Designing a minibinder against a Hydrogenophaga Hpt domain-containing protein

The binder covers a mostly helical surface on an Hpt domain-containing protein from Hydrogenophaga. Leucine, isoleucine and valine side chains form a nonpolar patch there, with charged residues and histidines nearby. All structures and all gains or losses in binding described here come from computation, and none has been checked by experiment.

Target sequence: MFDPSKLELLIGPAPDAQRHVLEKLVEELRAALPAMQQACQENQWQVVQNYAHKYRGTSAVVGASSCAEVLGLLEHAIIVSETQPVPQLLASLNEAIANFEHAVIVHLQTLGALNERPDNH

Starting binder, 67 residues: PLSKKELEKKFKEAYEKFLKYFEKNGLKIPETTKKIDIEIDLFFDDFDDDDLEAAIDFFDFIAKTLQ

Structure prediction before any mutation:
């Protein structure tokens, strides 16, 4: 799901820095999902694989372990040319992203980082 | 393929750019440089080389995005 200990080792209990990194990854994943879904509908498997490869590593680094796991399964399915489960894996990714975002919000509230974030109204 | 030591060196370079960019934008990261120097082996023991390369690219991306 989300393991904040990895990011804390990299940048410490630095609320604003953690907020920036975590919110940027959430934004990137939320944008990547519909791009992957569209590529899947168009049978552009290389595009799906490229997104999955990129975001698996970044998810692993920040401790978004459920996202990293599903992205790894997506990448593997395409590498071995067994793409039948890809739509279901993308649905699982959507759920993993939502759970990650929720866990990030809770984590950042615990750190006090969201009270200092500029409001985007 | 790059050795683990070479990948760790590249990670430190990307990570230092990231820290400088955060500091330049008023984001304080207390004592993180000392922690990363001591704990880098522990942090990345479970990462394969692809994960470490992705970490390098991620920190470079974040630093560029913050300008």
């Amino acid at each position: 799901m989300f393991d904040p200990s990895k990011l804390e080792l990299l940048i410490g209990p630095a609320p604003d820095a953690q907020r920036h990194v975590l919110e940027k990854l959430v934004e990137e994943l939320r944008a990547a999902l519909p791009a992957m879904q569209q590529a899947c509908q168009e049978n552009q498997w290389q595009v799906v694989q490229n997104y999955a490869h990129k975001y698996r590593g970044t998810s692993a680094v920040v401790g978004a372990s459920s996202c990293a796991e599903v992205l790894g399964l997506l990448e593997h399915a395409i590498i071995v040319s067994e793409t039948q489960p890809v739509p279901q894996l993308l649905a699982s990714l959507n759920e993993a992203i939502a759970n990650f975002e929720h866990a990030v919000i809770v984590h950042l509230q615990t750190l006090g980082a969201l009270n200092e974030r500029p409001d985007n109204h | 393929p790059l050795s683990k030591k070479e990948l760790e060196k590249k990670f430190k370079e990307a990570y230092e750019k990231f820290l400088k960019y955060f500091e330049k934008n008023g984001l304080k990261i207390p004592e993180t440089t000392k922690k990363i120097d001591i704990e880098i082996d522990l942090f990345f023991d479970d990462f394969d080389d692809d994960d470490l390369e992705a970490a390098i690219d991620f920190f470079d991306f974040i630093a560029k995005t913050l300008q």

At the start, the binder's first helix lies against target L10, I11, A17 and V21, and its third meets target K6, L9 and L10. Its fourth helix sets F58 against target V21, T58 and V62 and pairs D51 with target R56. Each variant is compared with the baseline, the best design so far. Residues belong to the binder unless marked as the target's.

1. What does E39G/D51N/F58H do to the starting design? Prediction: The effect is negative. In the baseline, E39 in helix 3 touches target L9, while in helix 4 D51 forms its salt bridge and F58 sits among largely nonpolar groups. The variant cannot be placed reliably, so its contacts are unknown. Losing a side chain, a charge or a nonpolar ring could each be costly.

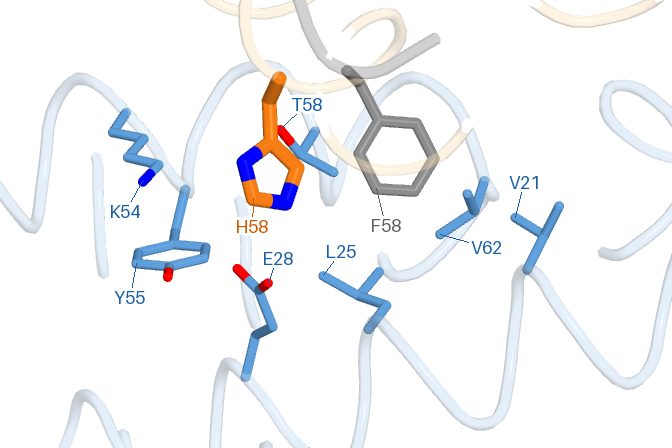
F58H near target V21, L25, T58 and V62, with the old side chain gray, the new one orange and target residues blue. Each close-up shows one of several predicted models, with close polar atoms joined by dashes; the discussion ignores those that don't recur across predictions.

2. How does D51N/A54Q/F58W fare? Prediction: Computed affinity falls, and no dependable binding geometry emerges. These helix 4 mutations remove the charge facing target R56, enlarge the alanine against target G57 and widen the ring beside target V21, T58 and V62. Crowding and the loss of charge pairing are both plausible causes.

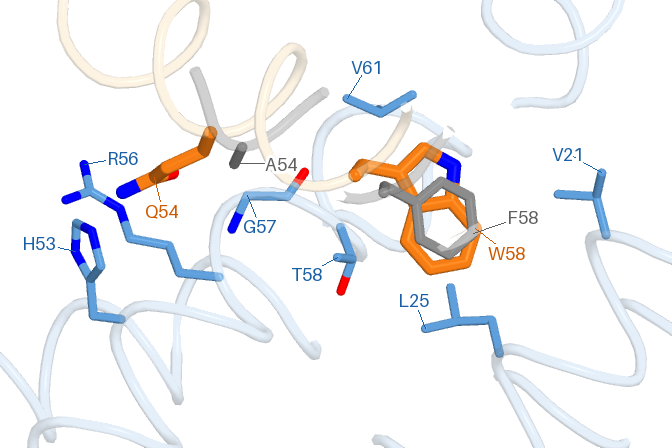
F58W and A54Q near target V21, R56, G57 and T58.

3. What follows from K12E? Prediction: The effect on binding is negative. K12, in helix 1, has no persistent target contact, and the variant's placement is uncertain. The mutation reverses a charge, but the contacts do not explain the result.

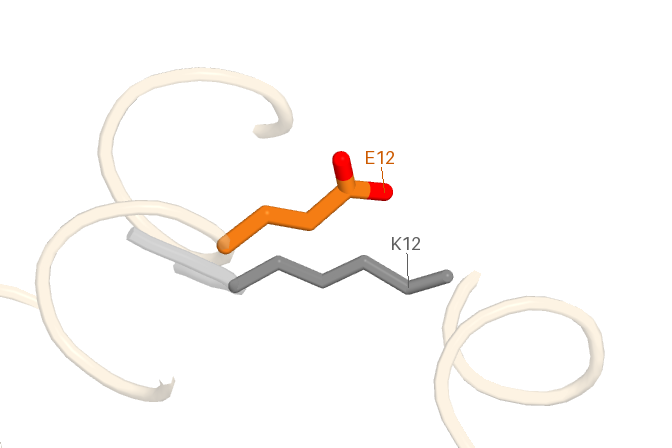
K12E, with no target residue close enough to draw.

4. Does F61N change binding? Prediction: The effect is neutral, and the baseline stays. F61 in helix 4 rests against target K24 and E28, whereas the shorter asparagine makes no lasting contact. An aromatic ring seems dispensable beside these charged residues.

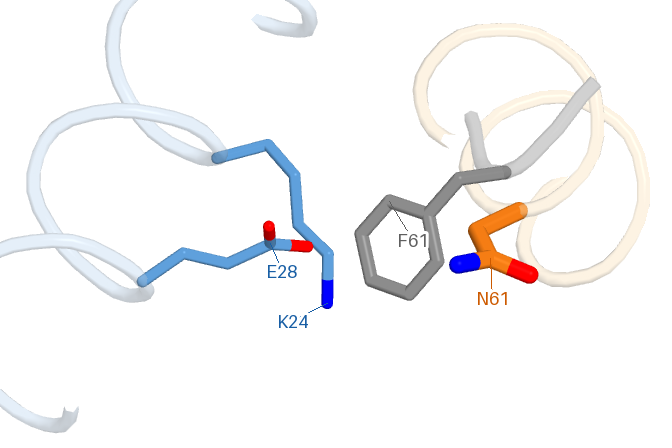
F61N beside target K24 and E28.

5. What happens with L27F/F59L? Prediction: Modelled affinity is about the same, so neither mutation is kept. In the loop after helix 1, L27 touches target D16, and the larger F27 also reaches target A17 and H20. In helix 4, position 59 loses target L10, and elsewhere F18 loses target V21. The gains and losses may offset each other, or may all be minor.

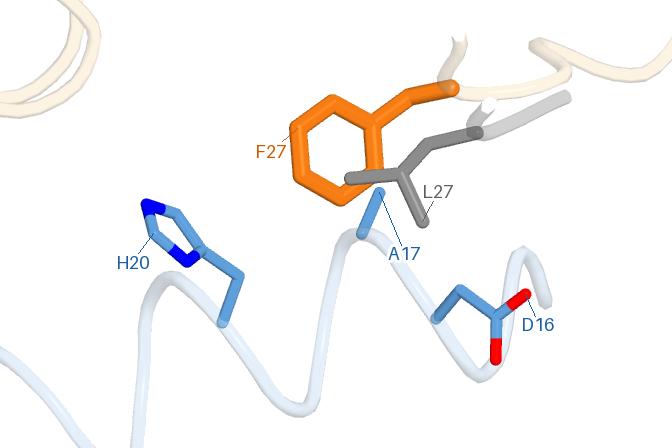
L27F beside target D16, A17 and H20.

6. How does I29Y/T32W compare? Prediction: There is no appreciable effect, and the baseline stands. Loop residue 29 gives up target I11, while residue 32 in helix 2 trades target I11 for target L9 and L10. P30 picks up target I11 and G12, but I62 loses target K24. The bulkier side chains appear to redistribute contacts without benefit.

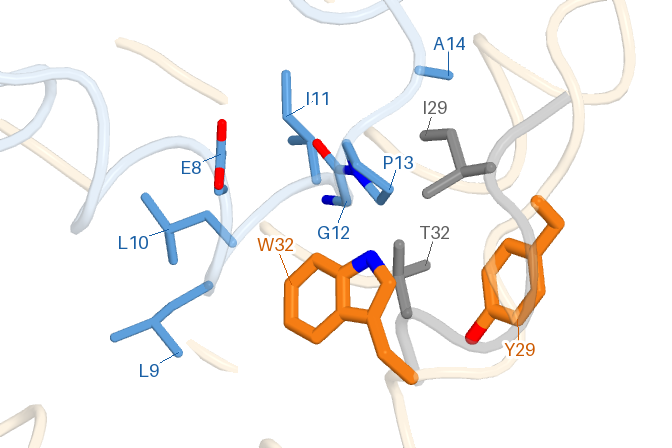
T32W and I29Y along the target stretch from E8 to A14.

7. What does F58K/F59L do? Prediction: Expected affinity falls. Helix 4 loses both the ring against target V21, T58 and V62 and the ring against target L10, and the new complex is poorly defined. Since F59L is tolerated in variant 5, a lysine charge facing valines is the likelier problem.

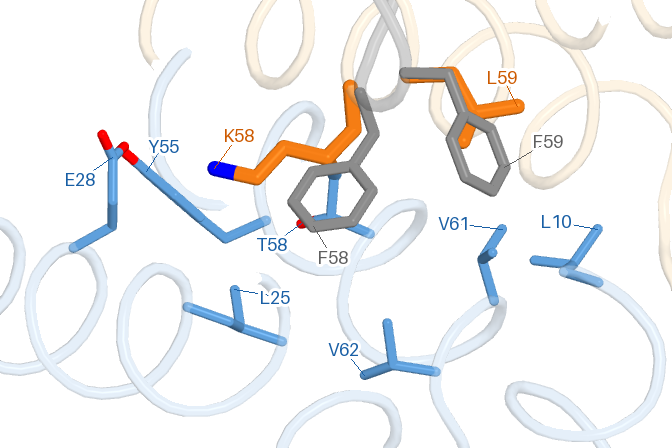
F58K and F59L near target L10, L25, T58, V61 and V62.

8. What comes of F22Y/I29V/F61R? Prediction: The net effect is neutral, and nothing carries forward. Y22 in helix 1 keeps the contact with target A17, hydrogen bonds to its backbone and adds target D16. Where F61 lies against target K24 and E28, R61 forms a salt bridge with that glutamate but approaches the like charge of target K54. Residues 18 and 29 lose target I11, L27 loses target D16 and I62 loses target K24, perhaps cancelling the polar gains.

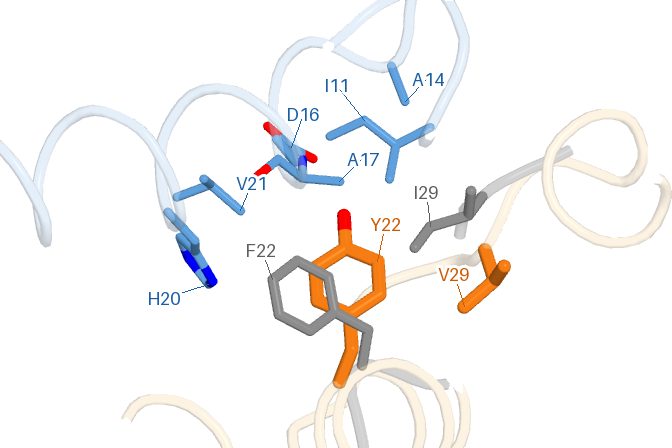
F22Y and I29V near target I11, D16, A17 and H20.

9. What does F59L do alone? Prediction: Computed affinity holds level, leaving the baseline in place. The smaller leucine no longer reaches target L10, and I36 loses that contact too. Neither contact seems essential, which points further to F58K as the trouble in variant 7.

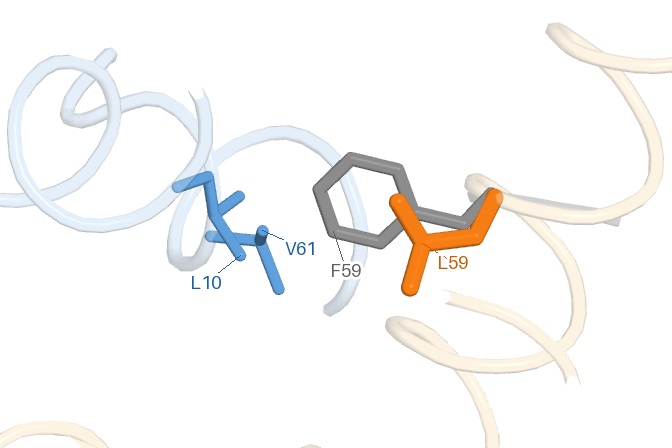
F59L near target L10 and V61.

10. How does Y15L fare? Prediction: The effect is positive, and this variant becomes the baseline. Y15 in helix 1 touches target L10 and I11 and hydrogen bonds to the backbone of target L10, whereas L15 keeps only the nonpolar contact with target L10. L19 takes over target I11 from F18, F18 and I62 gain target H20, and F59 loses target L10. A compact aliphatic side chain may let its neighbours settle well enough to outweigh the lost hydrogen bond.

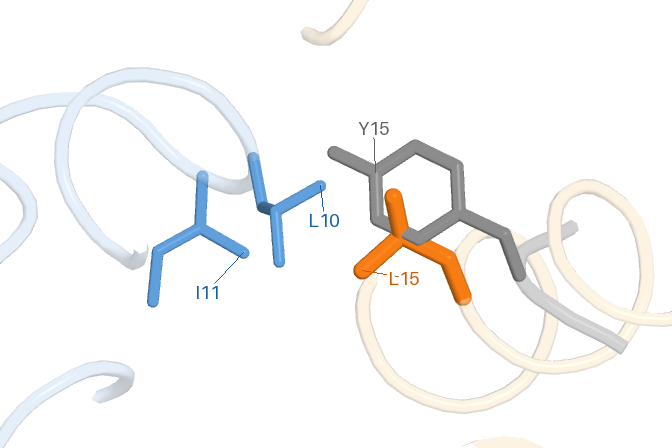
Y15L beside target L10 and I11.

11. What happens when K64R is added? Prediction: Modelled affinity falls sharply. K64 in helix 4 makes no regular contact with the target, and the variant has no trustworthy placement. The charge is conserved, and the contacts offer no explanation.

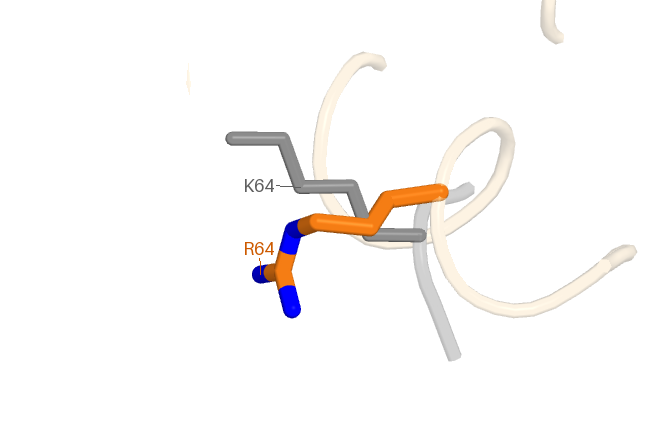
K64R laid onto the baseline's pose, with no target residue close enough to draw.

12. What is the effect of F11W/F43L? Prediction: It is strongly negative. F11 in helix 1 and F43 in helix 3 both cover target L10 and V61, and F43 also meets target L9. The variant's contacts cannot be assigned. Enlarging one ring while removing the other may spoil their shared fit, though either mutation could be responsible.

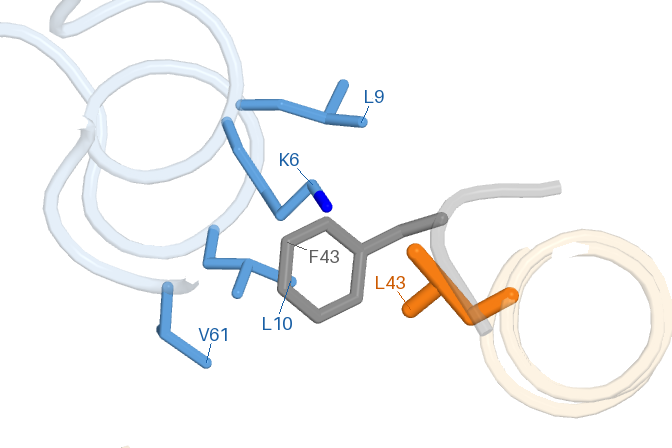
F43L near target K6, L9, L10 and V61.

13. How does E39Y/F58Q compare? Prediction: Expected affinity falls a long way. In this baseline E39 touches target L9, and F58 nestles among target K24, L25, T58 and V62. No reliable complex is found for the variant. A polar amide probably replaces the ring poorly, but the tyrosine may contribute as well.

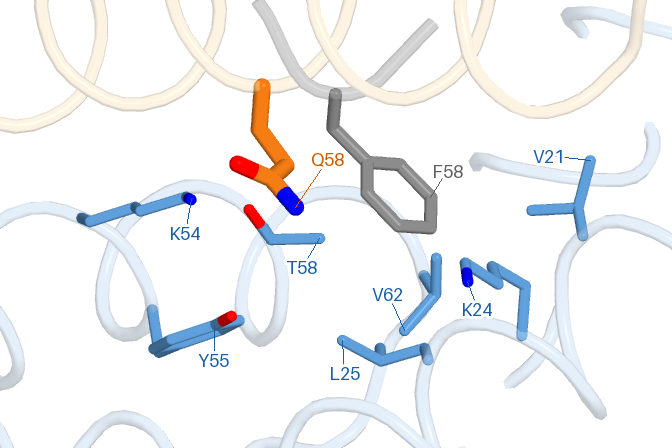
F58Q near target V21, K24, L25, T58 and V62.

14. Does F47V alter binding? Prediction: The effect is negligible, so F47 stays. From the loop before helix 4, the ring spans target K6, A60 and V61, while valine only grazes target V61. F11 loses target V61, but P30 gains target A14 and T33 hydrogen bonds to the backbone of target I11, which may compensate.

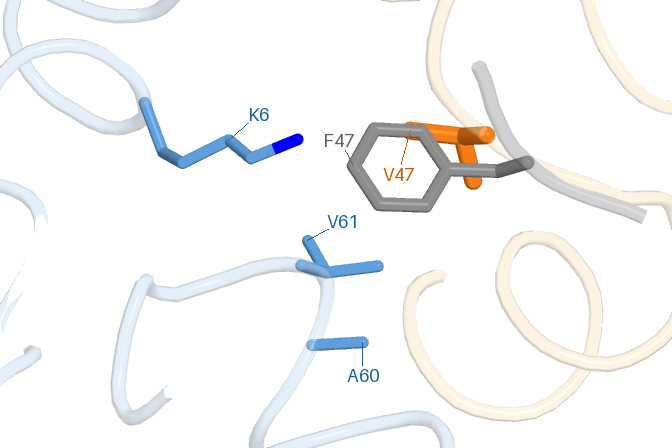
F47V beside target K6, A60 and V61.

15. What about F47Y? Prediction: Computed affinity is essentially unchanged, and the baseline remains. Tyrosine keeps the ring against target A60 and V61 and adds hydrogen bonds to target K6 and the backbone of target A60. Such bonds may bring little because they replace bonds to water.

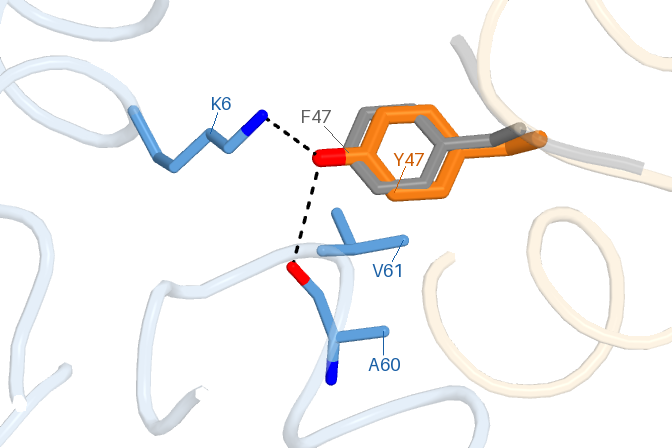
F47Y beside target K6, A60 and V61.

16. What follows from F22L/A54S/F58K? Prediction: The effect is large and negative. The mutations replace the ring against target D16, A17 and H20, add a hydroxyl opposite target G57 and put a charge where F58 meets target L25 and V62. How the variant would sit is unclear. F58K is a suspect, as in variant 7, but is not isolated here.

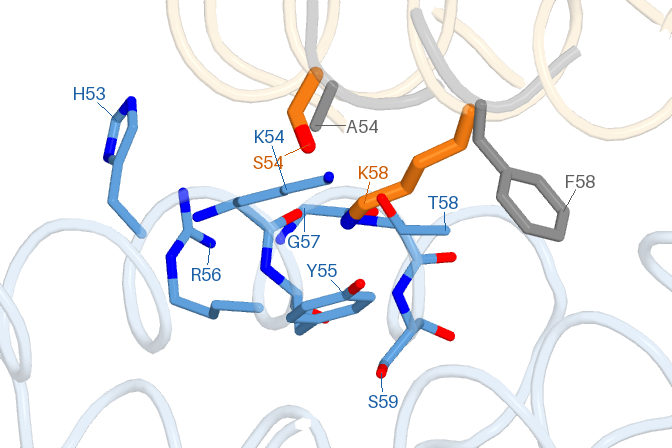
F58K and A54S laid onto the baseline's pose, along the target stretch from H53 to S59.

17. How does F43W/F58T fare? Prediction: Modelled affinity falls steeply, and no convincing arrangement appears. Tryptophan may crowd the place F43 holds against target L9, L10 and V61, while threonine is probably too short to fill the space beside target L25 and V62. Their contributions cannot be separated.

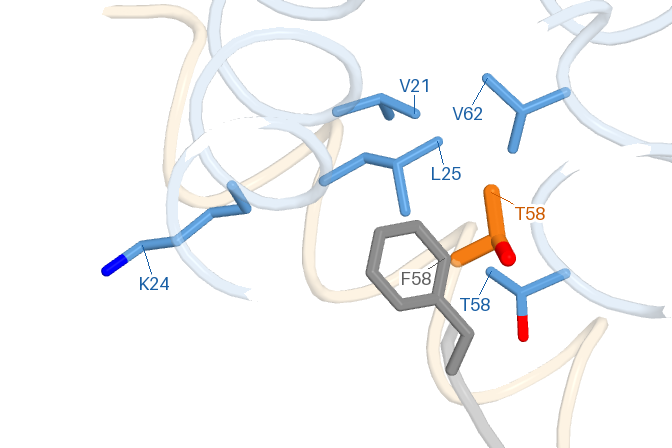
F58T laid onto the baseline's pose, near target V21, K24, L25, T58 and V62.

18. What does F22M/L27F/D51E do? Prediction: Expected affinity rises, and all three mutations enter the baseline. M22 keeps the contacts of F22 with target D16, A17 and H20, and F27 reaches target D16, which L27 no longer holds. E51 preserves the salt bridge to target R56 and the contact with target G57, and its longer side chain also lies along the arginine. Elsewhere, P30 gains target A14 and I40 gains target L10. Added reach at 27 and 51 may help, but no single mutation can be credited.

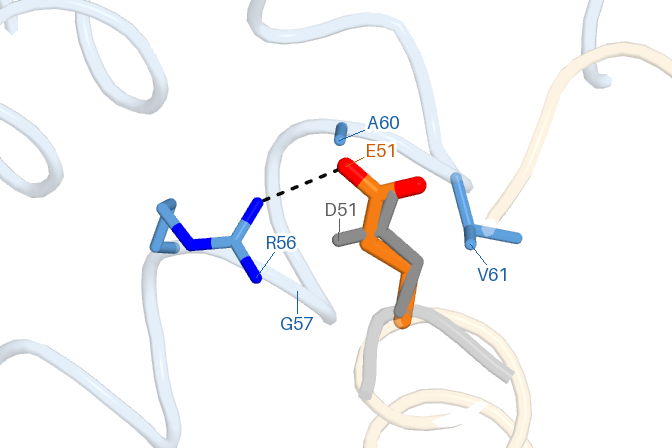
D51E near target R56, G57, A60 and V61.

19. What comes of F18M/F61H? Prediction: The effect is positive, and both mutations are kept. In helix 1, F18 touches target A17, H20 and V21, while M18 keeps only the valine. H61 exchanges ring contacts with target K24 and E28 for a hydrogen bond to that lysine. F27 gains target A17, P30 gains target P13 and F58 gains target V21, although M22 loses target D16. Flexible methionine may make room for its neighbours, and histidine may suit the charged edge, but neither is tested alone.

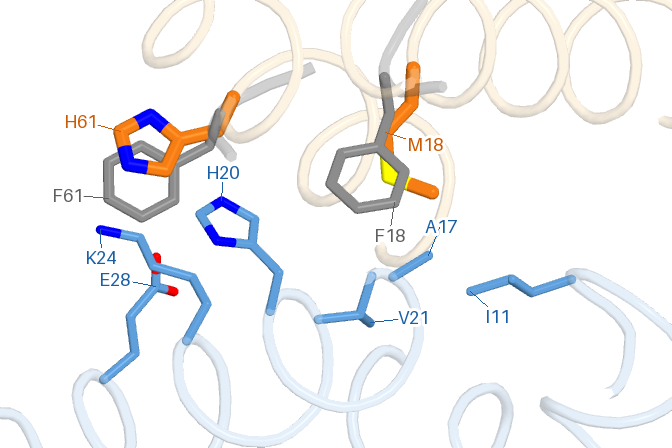
F18M and F61H near target A17, H20, V21, K24 and E28.

The best design overall is variant 19, which carries Y15L/F18M/F22M/L27F/D51E/F61H. Its predicted affinity is far above that of the start, and its interface is modelled with confidence.

Final sequence: PLSKKELEKKFKEALEKMLKYMEKNGFKIPETTKKIDIEIDLFFDDFDDDELEAAIDFFDHIAKTLQ

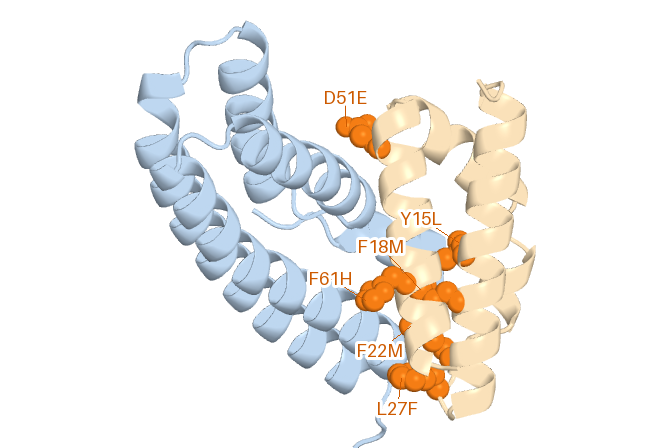
The whole final complex, with the target pale blue, the binder pale orange and side chains that differ from the start as orange spheres.

On this target, the predictions favor a closely fitted nonpolar centre. F58 fills the site formed by target V21, L25, T58 and V62, while F11 and F43 cover target L10 and V61. Every variant that replaces one of these phenylalanines fares worse, although each also carries other mutations. Along helix 1, the favored side chains are nonpolar without being aromatic: leucine at 15 against target L10, the only gain traced to a single mutation, and methionines at 18 and 22 against target V21, A17 and H20. Nearby, F27 covers target D16, A17 and H20.

Around that centre, the predictions favor an acidic residue at 51 facing target R56, a small alanine at 54 against target G57 and histidine at 61 beside target K24, all on the evidence of combined mutations. Positions 47, 59 and 61 tolerate change, and extra hydrogen bonds alone do not ensure a predicted gain. The predictions argue against polar, charged or oversized residues at 58, against resizing the rings at 11 and 43, and against assuming that residues without target contacts, such as K12 and K64, are free to change.